Client: How does a nanobody grip a mostly helical surface where leucines lie among glutamates, arginines and histidines?

Consultant: It has to cover greasy side chains without burying charges that lack a partner. The target here is a co-chaperone DjlA N-terminal domain-containing protein from Halomonadaceae. Every structure, gain and loss we discuss is a computed estimate, not a measurement.

Client: The target sequence is: MSMMASLQRWINEVSDSGSVAAEPDLRLATAVLLCEVVRADYQVEEVELQLMREQLSKQFQLDGEQLDELMNLAREEAESAVDHHRFVRELRDHWGYEQRVGLVQQMWALSWSDGAKDALEEHRIRALADLLHVSHSDFVRTRMVEQNRAAAEGKERN

The starting nanobody, numbered sequentially and not by an antibody scheme, is: QVQLVEYGGGSVQAGGYLRLSCVASGSFSIFSFMGWYRQAPGKERELVASINYDGSIKYADSVKGRFTISRDNAKNTVYLQMNSLKPEDTAVYYCAAQELFRGGRSYWGQGTQVTVSS

Co-folded model of the target and the binder:
């Protein structure tokens, strides 16, 4: 069964509310949340997309075709899903604390890759971290780690 | 489509009080940010108070201790209690909100006039 068919099955079963038939596809949930971070009021920037691809490929050991399928479906779900909260809930319920902190750090890395200059982007990452039950201290720490990395690479937030 | 509508503006004597409310309607799930900005004639729009989804609050220095922001997520409403009003608080007050999902779109209300007479 293709990865796309597997992902679509999980979406359909979770959308039926209260179903316990399938294991959640945490790859899709992760990709949807990262996609929310790369999407602003403007067009998605290619630099952010490339970094997102690198993160997902490394994290889930996906080849190019699998990665394309995941990113396409995540983009669709980020725009049109009826219950975006379910993606946060599935990660919170199935990941340990350090994995959830790692996801917040990934969000900061994306936000610095193309000048996350808007305080509103910080507000969104803060809201996602709260929904993921990541402490304020780790939210601040992960922001600082990625800001310092971006500065060292010449990618500095204005 | 999301609409923000402000209520509660008006004229009051210095030392008085007003309570603004901003009601959000339309197709949205969560706001990551809600807040109040104001713009006096000939000045730039400035943040007055904001409240994030996690409940964290920020105030402009000029209103700390006099203004209180709160939100009611069940009613999709944000409030600004303005006490000890000064003539310097005279401005158009705008509600602003940002969606958490769907790209983090921002919305502005039409504004409500607050006038404080000395």
């Amino acid at each position: 069964m293709s990865m796309m068919a597997s992902l679509q099955r999980w979406i359909n079963e979770v959308s039926d509310s209260g179903s316990v038939a399938a294991e959640p596809d945490l790859r899709l949930a992760t990709a949807v949340l990262l996609c929310e971070v790369v999407r602003a009021d403007y067009q998605v920037e290619e630099v952010e997309l490339q970094l997102m691809r690198e993160q997902l490929s490394k994290q889930f050991q996906l080849d190019g075709e699998q990665l394309d399928e995941l990113m396409n479906l995540a983009r669709e779900e980020a725009e049109s899903a009826v219950d975006h909260h379910r993606f946060v809930r599935e990660l919170r319920d199935h990941w340990g604390y350090e994995q959830r902190v790692g996801l917040v750090q990934q969000m900061w890395a994306l936000s610095w890759s193309d000048g996350a200059k808007d305080a509103l982007e910080e507000h969104r990452i803060r809201a996602l971290a709260d929904l993921l039950h990541v402490s304020h201290s780790d939210f601040v720490r992960t922001r600082m780690v990625e800001q310092n990395r971006a500065a060292a690479e010449g990618k500095e937030r204005n | 489509q999301v609409q923000l509508v402000e209520y509660g503006g008006g004229s009051v004597q210095a030392g008085g009080y007003l309570r603004l409310s901003c009601v959000a309607s339309g197709s949205f799930s969560i706001f990551s940010f809600m807040g109040w900005y104001r713009q006096a004639p000939g000045k730039e729009r400035e943040l007055v108070a904001s409240i994030n989804y996690d409940g964290s609050i920020k105030y402009a220095d000029s209103v700390k201790g006099r203004f209180t922001i709160s939100r009611d997520n069940a009613k999709n409403t944000v409030y600004l209690q303005m006490n000890s009003l000064k003539p310097e608080d005279t401005a158009v007050y705008y509600c602003a909100a940002q969606e958490l999902f769907r790209g983090g779109r921002s919305y502005w209300g039409q504004g409500t006039q607050v006038t404080v007479s000395s």

Each substitution is in the binder. What happens with glycine 103 to alanine?

Consultant: Gly103, in CDR3, hydrogen-bonds through its backbone to the target's Glu36. The substitution is predicted to impair binding severely, leaving no reliable pose. This version of the loop may not accommodate a methyl group, so the starting design remains the incumbent.

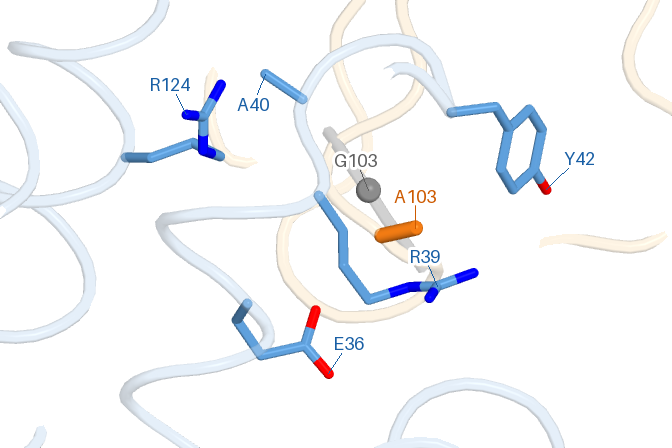
Glycine 103 to alanine near the target's Glu36 and Arg124, with old side chains gray, new ones orange and target residues blue. In every panel, a dashed line is a polar contact in that particular model; only those that persist from model to model count as bonds in the text.

Client: And phenylalanine 101 to tyrosine with glycine 104 to proline?

Consultant: Phe101 rests against the target's Glu36, His84 and Leu128, while Gly104 grazes its Asp41 and Arg124. The pair comes out far behind in the prediction, with no settled placement. A buried hydroxyl or a stiffened loop could be responsible.

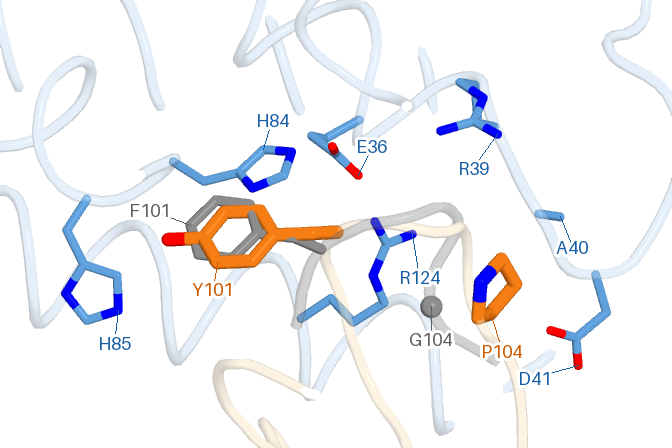
Phenylalanine 101 to tyrosine and glycine 104 to proline, overlaid on the earlier pose near the target's Glu36, Asp41 and His84.

Client: What about phenylalanine 33 to threonine with tyrosine 53 to alanine?

Consultant: Phe33, in CDR1, covers the target's Leu120 and His123, and Tyr53, in CDR2, covers its Ala127 and Leu131. This variant is expected to be a much weaker binder and cannot be placed confidently. Losing both rings probably removes too much packing, though their shares are unknown.

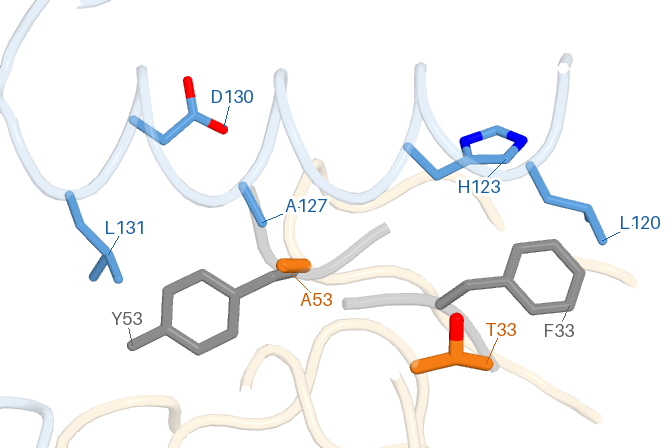
Phenylalanine 33 to threonine and tyrosine 53 to alanine beside the target's Leu120, His123, Ala127 and Leu131.

Client: Leucine 100 to glutamate, together with arginine 102 to tryptophan?

Consultant: Leu100 lies on the target's Arg124, Ala127 and Leu128, with a backbone hydrogen bond to Arg124. The backbone of Arg102 bonds to the target's Glu36. Binding is predicted to suffer greatly, and no trustworthy pose emerges. The glutamate may bring charge onto a nonpolar patch, or the tryptophan may crowd the loop.

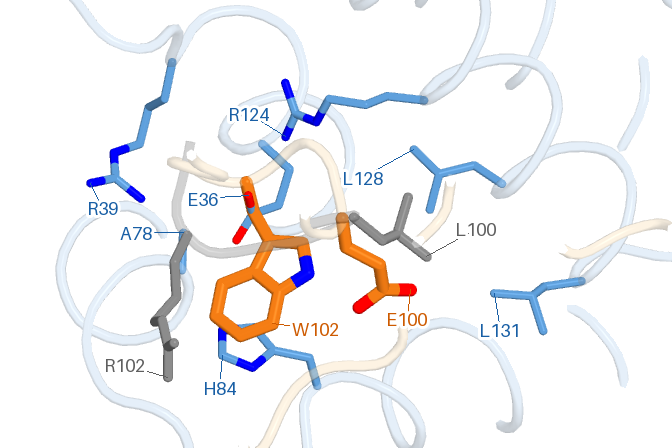
Leucine 100 to glutamate and arginine 102 to tryptophan, overlaid on the earlier pose near the target's Glu36, Arg124 and Leu128.

Client: How does serine 32 to isoleucine fare with glycine 104 to arginine?

Consultant: Ser32 touches the target's Arg124, and Gly104 only brushes its Asp41 and Arg124. The pair comes out far ahead in the prediction and becomes the incumbent.

Ile32 spans the target's Leu120, His123 and Arg124. Arg104 forms a salt bridge with the target's Asp118 and hydrogen-bonds to the backbone of its Glu36, Val37 and Val38, despite the like charge of Arg124 nearby. The pose shifts, and the binder's Tyr53 leaves the target's Leu131 and bonds to Asp130. Added packing and polar anchoring may both contribute.

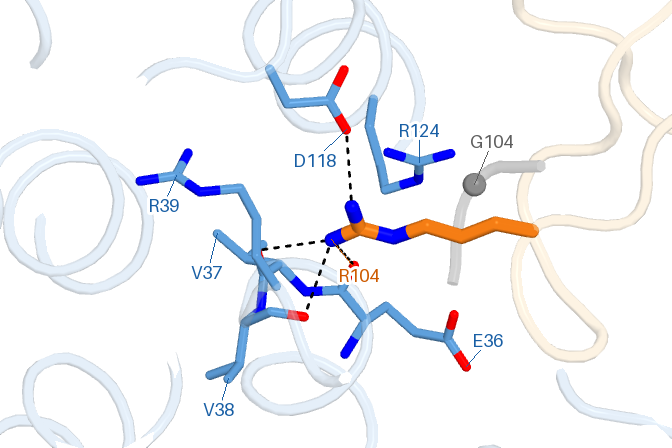
Glycine 104 to arginine among the target's Glu36, Val37, Val38, Asp118 and Arg124.

Client: What does asparagine 52 to serine do?

Consultant: Asn52 leans on the target's His123 and hydrogen-bonds to it. The substitution is predicted to impair binding sharply, so the incumbent stays. Serine still touches that histidine, but the bond goes, as does the neighboring Asp54's contact with it. The shorter side chain may support this edge of the interface poorly.

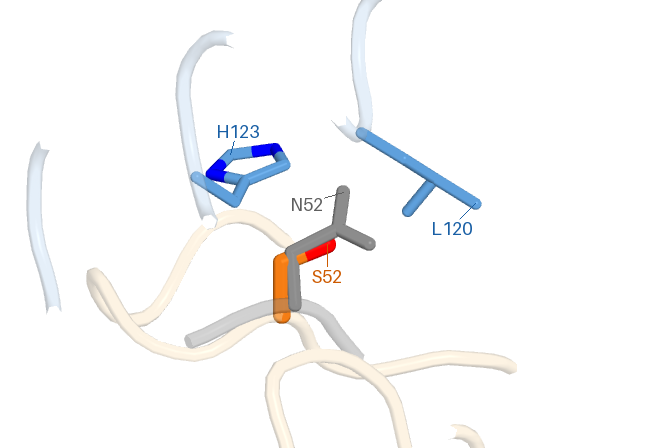
Asparagine 52 to serine near the target's Leu120 and His123.

Client: And phenylalanine 101 to glycine with arginine 102 to alanine?

Consultant: Phe101 now nestles among the target's Glu36, His84, His85, Leu128 and Leu131, while Arg102 skims its Ala78, Ala81, Val82 and His84. A far weaker binder is expected, with no dependable pose. I suspect the cavity left by the ring, although this round does not separate the two changes.

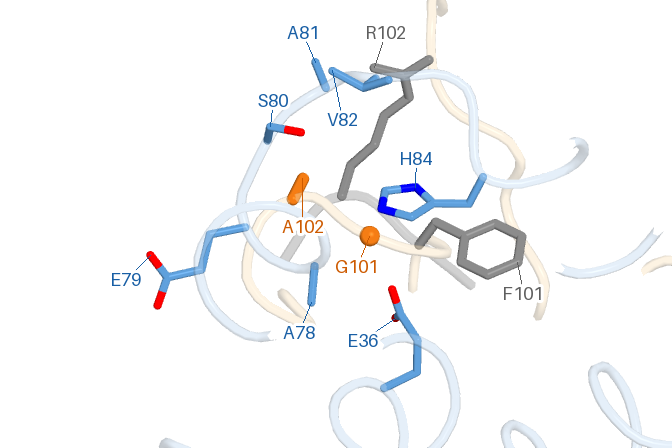
Phenylalanine 101 to glycine and arginine 102 to alanine near the target's Glu36, Ala81 and His84.

Client: What about isoleucine 32 to asparagine?

Consultant: Ile32 sits against the target's Leu120, His123 and Arg124. Asparagine falls far behind in the prediction, and the placement becomes uncertain. Since the two are similar in size, this spot probably prefers a nonpolar side chain.

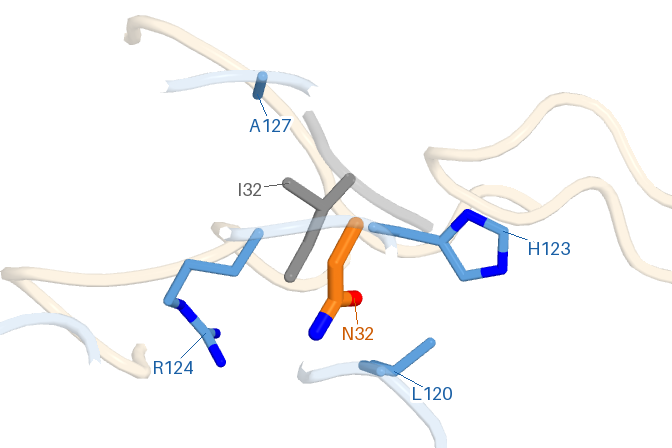
Isoleucine 32 to asparagine, overlaid on the earlier pose beside the target's Leu120, His123 and Arg124.

Client: Asparagine 52 to leucine, with leucine 100 to valine?

Consultant: Asn52 has its hydrogen bond to the target's His123, and Leu100 contacts the target's Arg124, Ala127 and Leu128. Together the substitutions are predicted to improve binding, and both enter the incumbent.

Leu52 packs against His123 without the hydrogen bond, so that bond appears dispensable. Val100 still covers Ala127 and Leu128, and its backbone bonds to Arg124. The backbones of the binder's Arg102 and Gly103 regain their bonds to the target's Glu36, suggesting that CDR3 seats better.

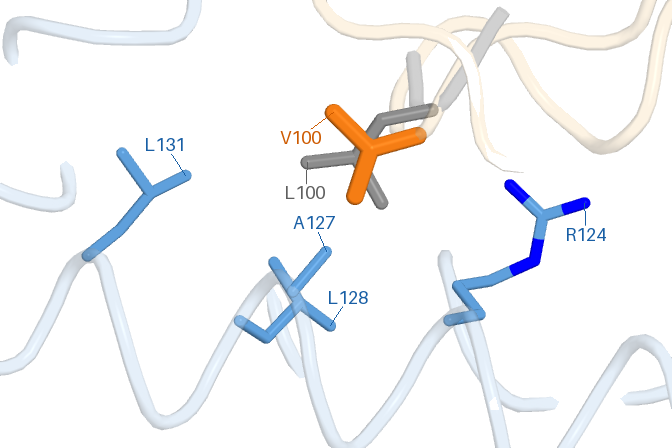
Leucine 100 to valine beside the target's Arg124, Ala127 and Leu128.

Client: How about phenylalanine 33 to leucine?

Consultant: Phe33 now rests on just the target's Leu120. The leucine variant is expected to be a much weaker binder and has no convincing pose. So modest a contact hardly explains that, but the ring's size or shape may also support the binder's own loops.

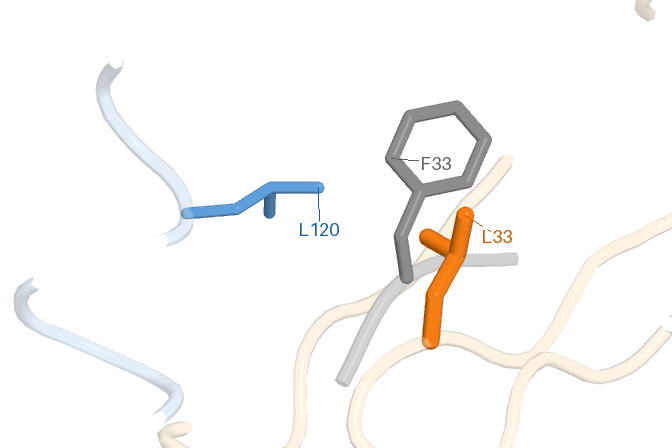
Phenylalanine 33 to leucine next to the target's Leu120.

Client: What happens with valine 100 to leucine?

Consultant: Val100 covers the target's Ala127 and Leu128 and makes a backbone bond to its Arg124. The reversal comes out behind in the prediction, so valine stays. Leucine keeps those contacts and adds packing on Arg124, so lost contacts are not the explanation. The compact valine may simply fit better.

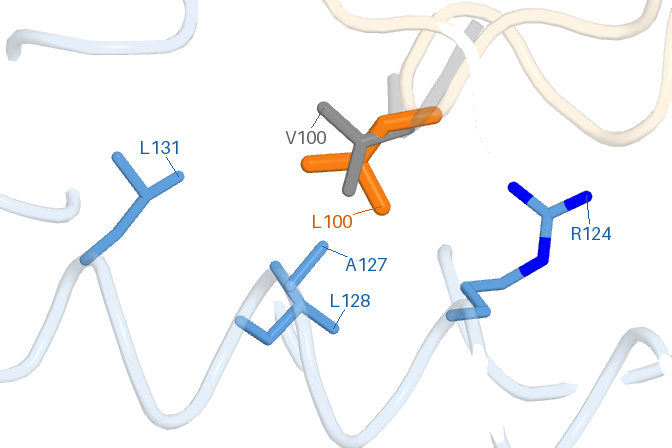
Valine 100 to leucine near the target's Arg124, Ala127 and Leu128.

Client: And phenylalanine 28 to tyrosine with aspartate 54 to leucine?

Consultant: Phe28, in CDR1, makes glancing contact with the target's His85, and Asp54 lies against its His123. The combination is predicted to impair binding heavily and yields no reliable pose. Losing a carboxylate near the target's Arg126 could matter, but the tyrosine cannot be excluded.

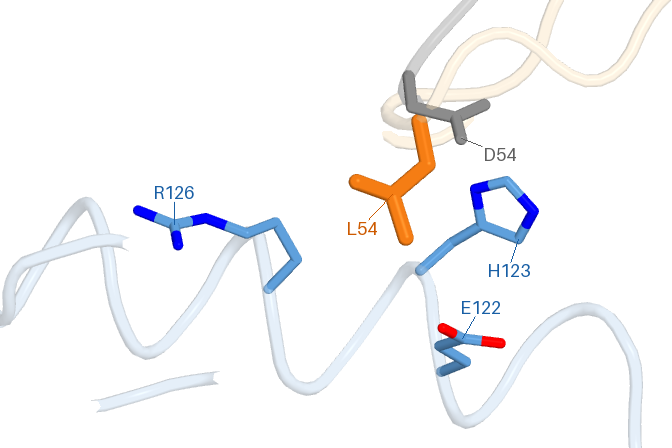
Aspartate 54 to leucine near the target's Glu122, His123 and Arg126.

Client: What about aspartate 54 to valine alone?

Consultant: That again replaces the side chain touching the target's His123. The prediction puts it far behind, without a credible placement. Changing this position is thus enough by itself, perhaps because a polar residue suits the histidine and arginine nearby.

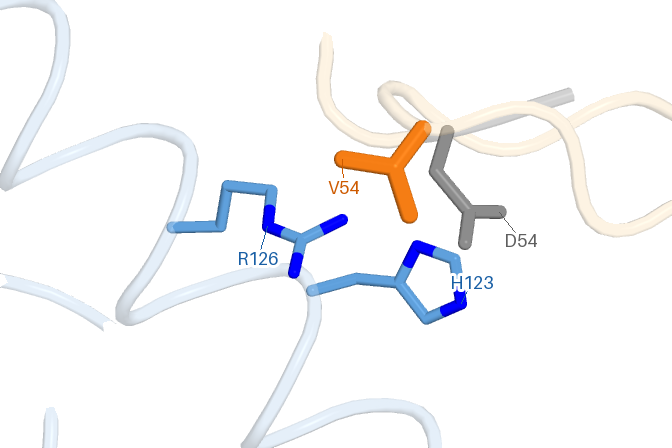
Aspartate 54 to valine beside the target's His123 and Arg126.

Client: And valine 100 to aspartate?

Consultant: Val100 still occupies the target's Ala127 and Leu128 patch, beside Arg124. Aspartate is expected to make a far weaker binder, and no firm pose is found. As perhaps with glutamate earlier, the neighboring arginine seems unable to offset the cost of burying an acid.

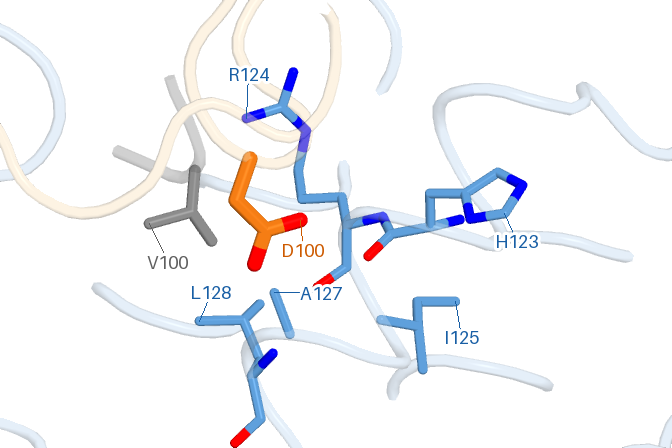
Valine 100 to aspartate, overlaid on the earlier pose near the target's Arg124, Ala127 and Leu128.

Client: What does glycine 103 to alanine do in the present incumbent?

Consultant: Gly103 bonds through its backbone to the target's Glu36. Here the substitution is predicted to improve binding, and it is kept. Ala103 retains the bond and packs against the target's Glu36 and Arg124, although the binder's Arg104 loses its bond to the target's Val38 backbone. The same change was a large predicted loss in the first round, so the intervening substitutions have presumably made room for the methyl group.

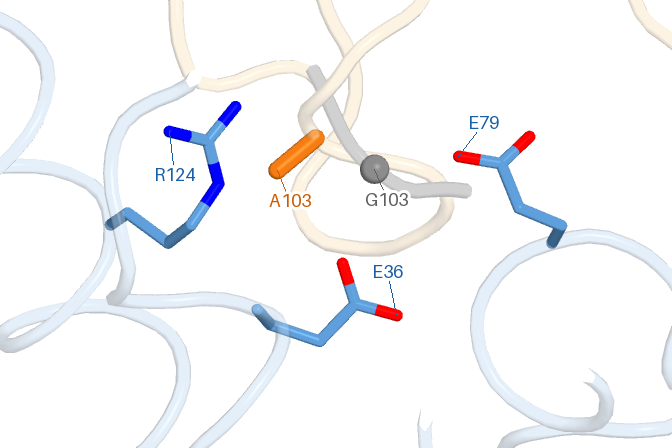
Glycine 103 to alanine near the target's Glu36, Glu79 and Arg124.

Client: Which design is best overall?

Consultant: This last incumbent, which carries Ile32, Leu52, Val100, Ala103 and Arg104. It has a confidently modelled interface and is expected to be a much stronger binder than the start.

Its sequence is: QVQLVEYGGGSVQAGGYLRLSCVASGSFSIFIFMGWYRQAPGKERELVASILYDGSIKYADSVKGRFTISRDNAKNTVYLQMNSLKPEDTAVYYCAAQEVFRARRSYWGQGTQVTVSS

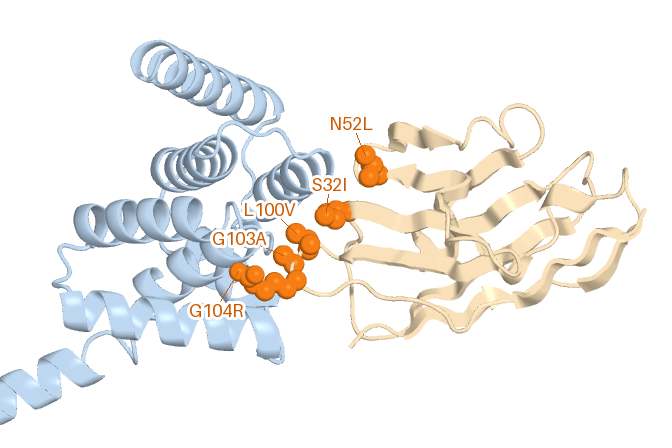
The whole final complex, with the target pale blue, the binder pale orange and the side chains that differ from the start as orange spheres.

Client: So what does this target want from a binder?

Consultant: The predictions favor nonpolar cover for its helical face: the binder's Ile32 and Phe33 over the target's Leu120, Leu52 against its His123, and a compact Val100 on its Ala127 and Leu128. Phe101 fills the hollow lined by the target's His84, Val88 and Leu131, though it was never changed alone.

Polar partners surround that core. The binder's Tyr53 bonds to the target's Asp130, Asp54 to its His123, and the CDR3 backbone to its Glu36 and Arg124. In the final model, the binder's Arg104 pairs with the target's Glu45, and Arg105 with its Glu79.

The predictions argue against asparagine at binder position 32, smaller side chains at 33, serine at 52, aliphatic residues at 54 and acids at 100. They favor alanine at 103 only once other substitutions are in place, so a rejected change can deserve another look after its neighbors change.